# Fitting a minibinder to a greasy site on a xylanase

How does a small protein cover exposed leucines, valines and aromatic rings without stranding the polar groups among them? That is the problem posed by this site on a truncated xylanase from Pseudomonadota. Our 63-residue minibinder meets it with a helix and a sheet of strands.

Target: MKKPLSMLRALTCAMAVLVAGQAAAQTVTITPTQTYQTVRGFGGMNGAGWINDLTPAQVDLAYGSGTGQIGLSILRMRIDPSSSGWATQVPTATRVHALGGLVFATPWTPPAYMKSNNSLVNGGKLLTNYYGAYTQHLLDFANYMSGKGAPLYAISLQNEPDWHPDYESADWSGSDFVNYLAGGTSGAATG

Starting binder: MTNREQLLELIINALKMGLPVVFRDEDGKLVVIVDAEYLDDGSVEFYYITEDNDYDFIRVRIS

Every structure and binding verdict here is computed, with no experiment behind it. Each candidate makes one or more replacements in the running best, which is initially the starting binder. Residues belong to the binder unless marked as the target's.

## The helix and the central strands

Is a candidate with R4Y, E37D and F46L predicted to bind better or worse than the running best? R4, in the helix, hydrogen-bonds to the backbone of target L181 and rests against target A182 and G183. On the strands, F46 covers target F177 and L181, while E37 has no lasting contact.

Prediction: much worse. No reliable bound arrangement emerges. Two replacements disturb contacts around target L181, but their effects cannot be separated.

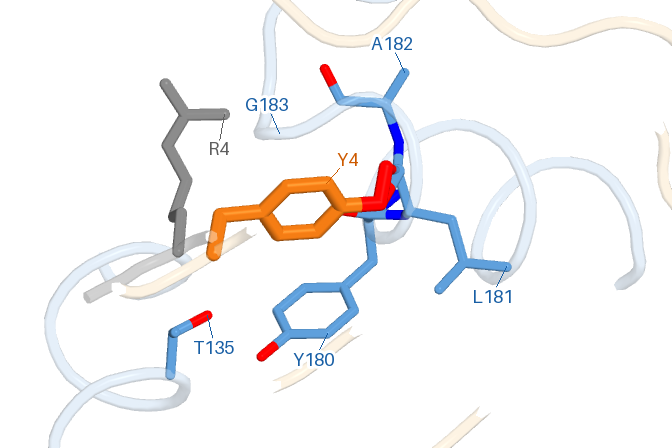
R4Y near target Y180, L181 and A182, with the old side chain gray, the new one orange and target residues blue. Only one of the repeated predictions is pictured each time, with dashes for its possible hydrogen bonds; the text follows the consensus of the predictions, so the two can differ.

Is the combination L15I, F23A and L30Q an upgrade? F23, on strand 1, nestles among target P161, W172, S173, G174 and F177. L15 only grazes target Q37, and L30 target D162.

Prediction: no, a large downgrade, with no dependable pose. Losing the well-surrounded phenyl ring is a plausible cause, though F23A is not tested alone.

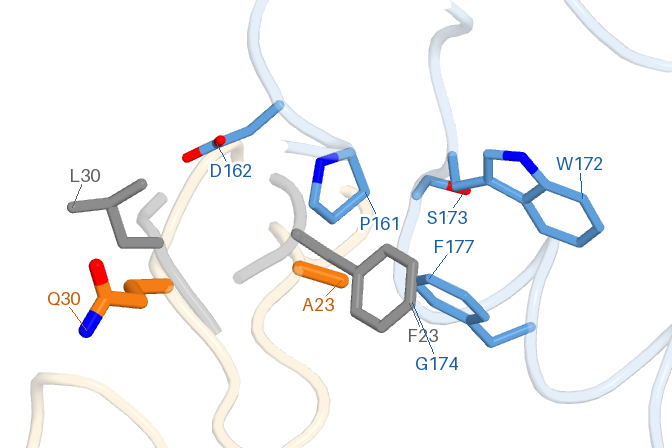
F23A and L30Q with target P161, D162, W172 and F177.

How does N13D with V22L and L30A rate? In the helix, N13 lies against target Y153 and A154 and hydrogen-bonds to the former's backbone. V22 brushes target P161 and D162, and L30 brushes the same aspartate.

Prediction: very harmful, most likely. The binder finds no convincing placement. Aspartate lacks asparagine's side-chain hydrogen-bond donor, which may matter, but the other replacements could contribute.

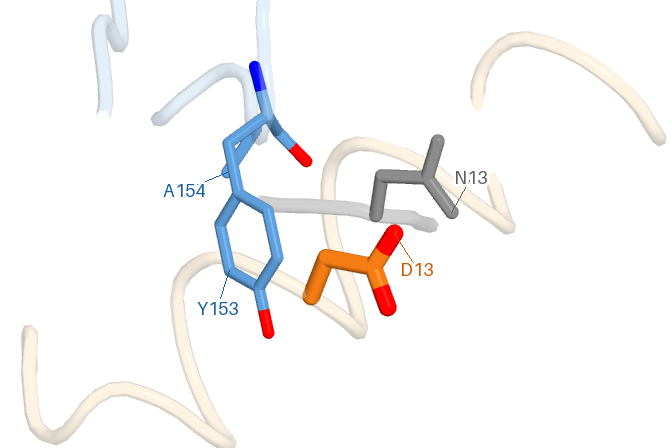
N13D beside target Y153 and A154.

## Strand 4 and the helix face

Would V60Y be expected to disrupt binding? V60, on strand 4, fits against target V178, L181 and A182.

Prediction: yes, modelled binding suffers. Y60 keeps target L181 and A182 but loses V178, and R4's hydrogen bond disappears. The ring is probably too bulky for a spot that suits valine.

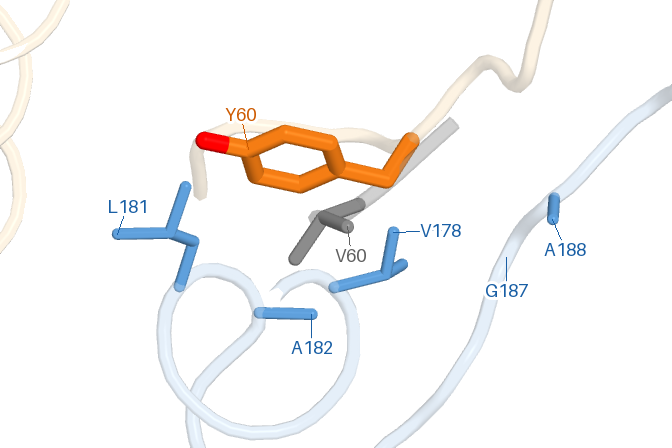
V60Y with target V178, L181 and A182.

Do N3S, L7E and D35V together improve or weaken predicted binding? N3 hydrogen-bonds to target Q136 and touches target L139. One helical turn away, L7 sits among target T135, L138, I155 and Y180. D35 skims target T35 and Y36.

Prediction: computed binding drops sharply, and no credible pose remains. A carboxylate in L7's greasy surroundings is the natural suspect, although it is never isolated.

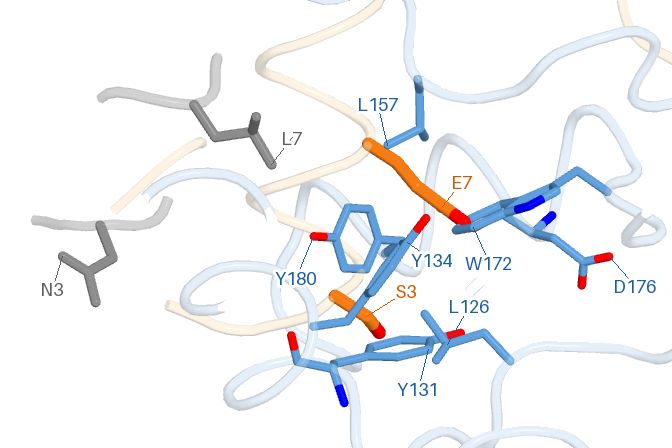
L7E and N3S laid onto the earlier pose, with target residues including Y134, L157 and Y180.

Is F57M an upgrade? F57, on strand 4, leans on target loop residues T190 and G191.

Prediction: no, a sideways move, so F57 stays. M57 holds no stable contact, while I58 loses target V178 and V60 loses target L181. These contacts apparently add little in this pose.

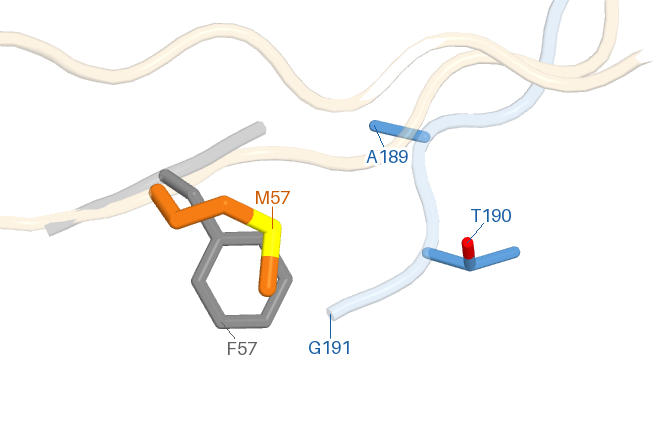
F57M beside target A189, T190 and G191.

How should we rate L15V? This helix leucine makes only glancing contact with target Q37.

Prediction: strongly harmful, most likely. V15 has no persistent contact, the binder shifts, and V60 leaves target V178. The contacts hardly explain so large an effect. Valine, like the isoleucine tried earlier, branches close to the backbone and may suit this helix less well than leucine.

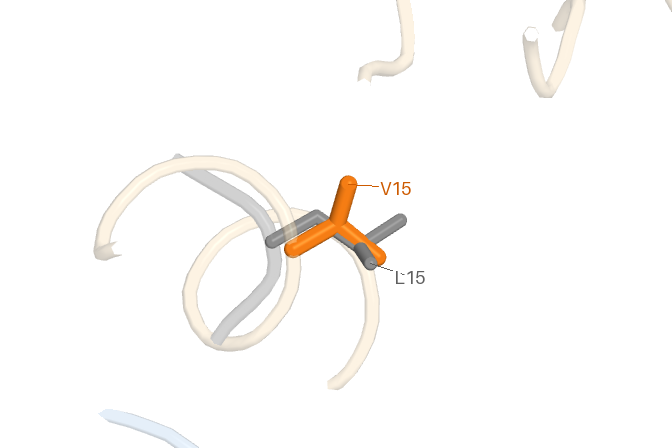
L15V, with the old binder laid onto the new pose and no target residue close enough to draw.

Would R4T, F46Y and I58M disrupt the modelled binding? R4 hydrogen-bonds to the backbone of target L181, F46 covers that leucine and target F177, and I58 touches target V178.

Prediction: yes, severely. No trustworthy complex forms. Tyrosine could bring a hydroxyl into a nonpolar patch, but any of the three replacements might be responsible.

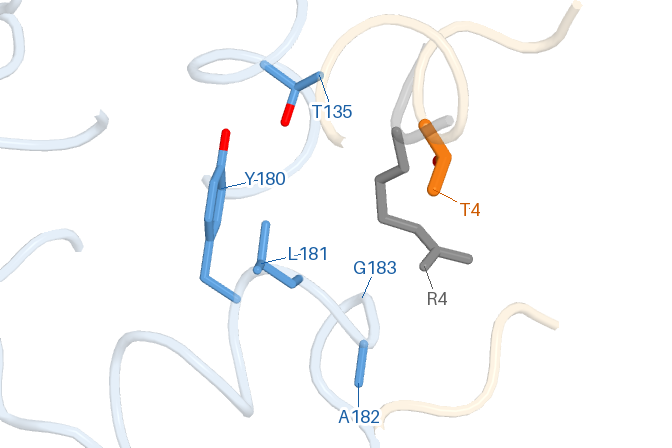
R4T laid onto the earlier pose, near target Y180, L181 and A182.

Is R4I alone predicted to bind better or worse? The arginine contacts target A182 and G183 as well as bonding to the backbone of target L181.

Prediction: neither, it is about the same, and R4 is retained. I4 settles against target Y180 and L181. Nonpolar packing may offset the lost hydrogen bond, which suggests that losing arginine does not by itself explain the R4Y and R4T candidates.

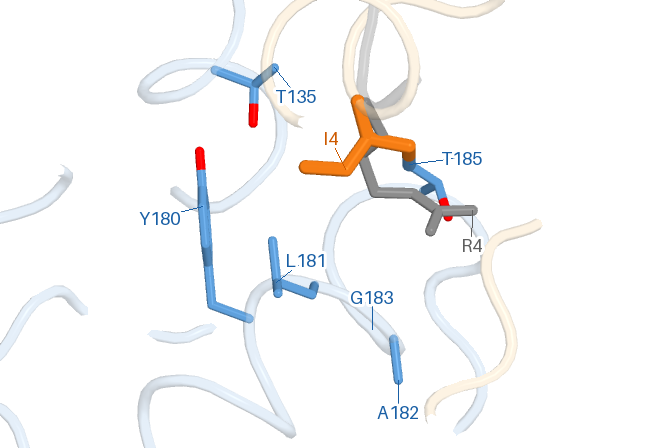
R4I with target Y180, L181, A182 and G183.

## Across the sheet

Is F46V an upgrade? From strand 3, F46 spans target F177 and L181.

Prediction: no, a steep downgrade that leaves no reliable pose. This single replacement shows how sensitive the position is. The leucine and tyrosine candidates also fare badly, consistent with a need for a large, wholly nonpolar ring, whether for the interface or the binder's own fold.

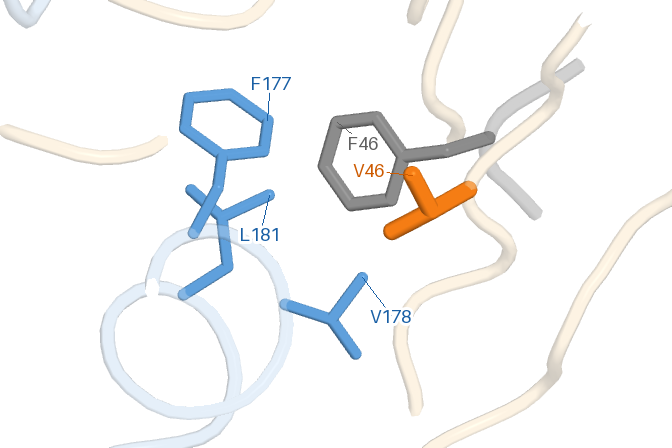
F46V facing target F177, V178 and L181.

How do L8I, Y55E and I58F rate together? L8 rests on target L181 and I58 on target V178, while Y55 has no regular partner.

Prediction: beneficial, most likely, and all three enter the running best. F58 reaches both target V178 and L181, I8 only brushes that leucine, and E55 holds no contact. The pose moves, separating F46 from target F177 and V60 from target V178. Broader coverage by the new ring could explain the gain, but the credit belongs to the set.

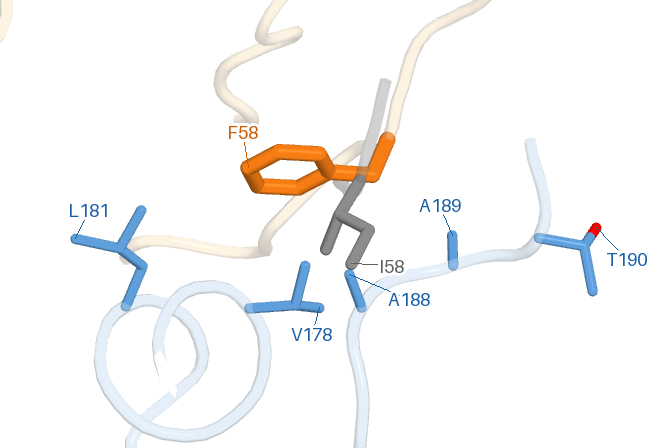
I58F with target V178, L181 and A188 to T190.

Would D54E be expected to disrupt binding? D54, on strand 4, makes no sustained contact with the target.

Prediction: no, modelled binding looks undisturbed, and D54 stays. The pose shifts, but E54 finds no partner either. Keeping the same charge outside the interface probably changes little.

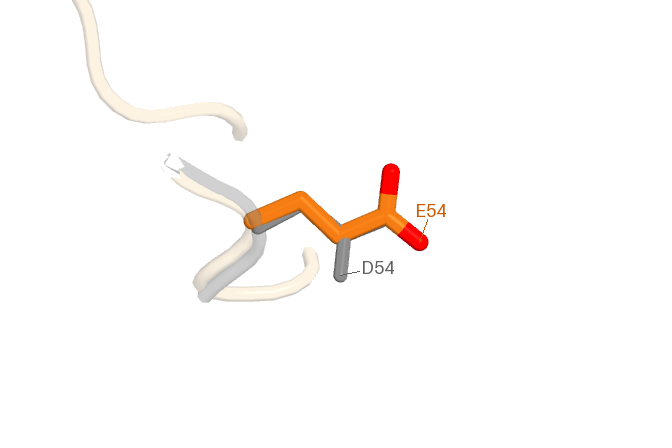
D54E, with no target residue near enough to show.

Is V21Q predicted to bind better or worse than the running best? V21, on strand 1, touches target P161 in the starting binder but has no consistent contact by now.

Prediction: better, and this candidate becomes the running best. The pose adjusts, and Q21 hydrogen-bonds to the backbone of target L157 and Q158. Glutamine's longer reach and amide probably satisfy polar groups that valine cannot.

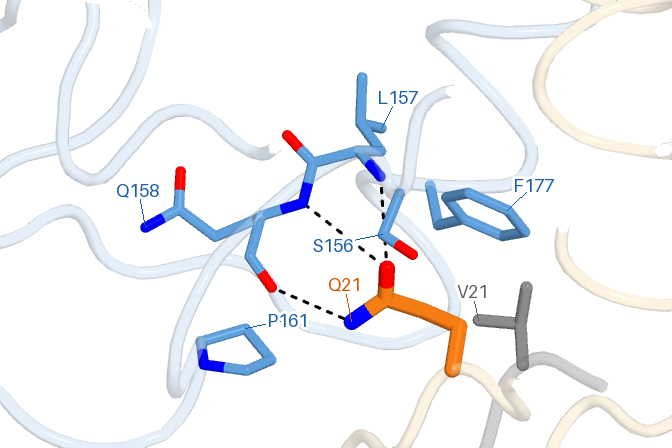
V21Q near target L157, Q158 and P161.

Is V34I an upgrade? V34, on strand 2, has no lasting target contact.

Prediction: no, a lateral step, and it is not kept. I34 is equally unengaged, so the extra carbon seems to have nothing to cover.

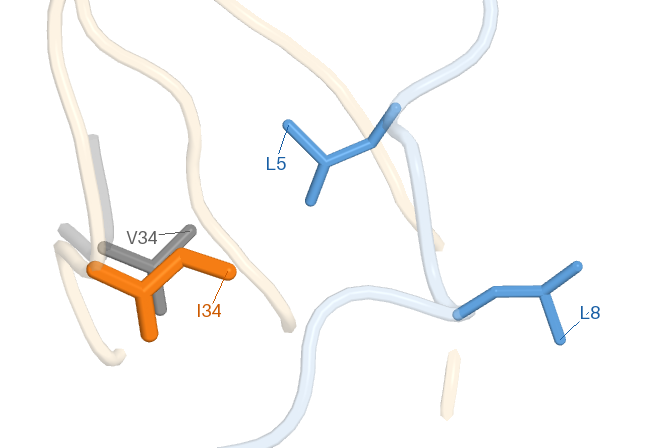
V34I with target L5 and L8.

How does N13L with E55I and F58I rate? N13 packs against target Y153 and A154 and bonds to the tyrosine's backbone. E55 is unpartnered, and F58 now covers target F177, V178 and L181.

Prediction: harmful, most likely. L13 keeps the packing without the hydrogen bond, I55 grazes target L11, and I58 holds only target V178. In the shifted pose, I8 gains target L181 and F46 regains target F177. These gains apparently fail to offset the missing bond and ring, whose separate costs are unknown.

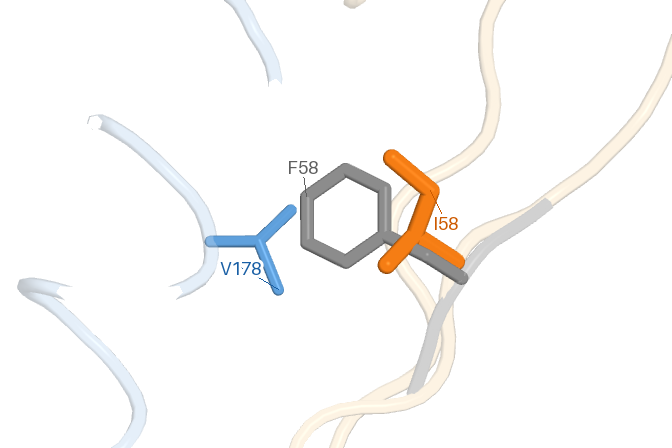
F58I beside target V178, with the old binder laid onto the new pose.

## The whole interface

The best design overall carries L8I, V21Q, Y55E and I58F. It is predicted to bind far better than the starting binder, with a confidently modelled interface.

Final binder: MTNREQLIELIINALKMGLPQVFRDEDGKLVVIVDAEYLDDGSVEFYYITEDNDEDFFRVRIS

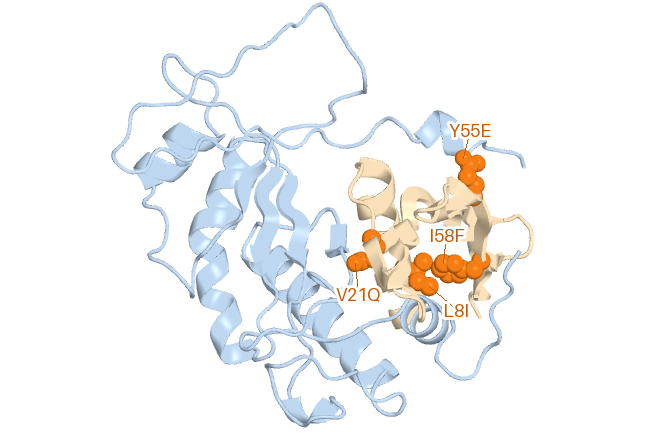
The final complex, with the target pale blue, the binder pale orange and side chains that differ from the start as orange spheres.

The predictions favor nonpolar cover for the target helix bearing F177, V178 and L181: phenylalanine at binder position 46, a compact valine at 60 and, on evidence from combined replacements, phenylalanine at 58. They also support keeping F23 against target W172 and F177, and L7 against target L138, I155 and Y180, though neither is tested alone.

Beside these patches, the models favor amides that reach the target's backbone. Q21, bonding to target L157 and Q158, is the clearest case, and N13 at target Y153 is a more tentative one. Positions 4, 34, 54 and 57 each tolerate the single replacement tried there.

The predictions argue against shrinking F46, putting a bulky ring at 60 and, less certainly, placing acids at 7 or 13. They also favor leaving L15 alone, even though it makes almost no contact with the target.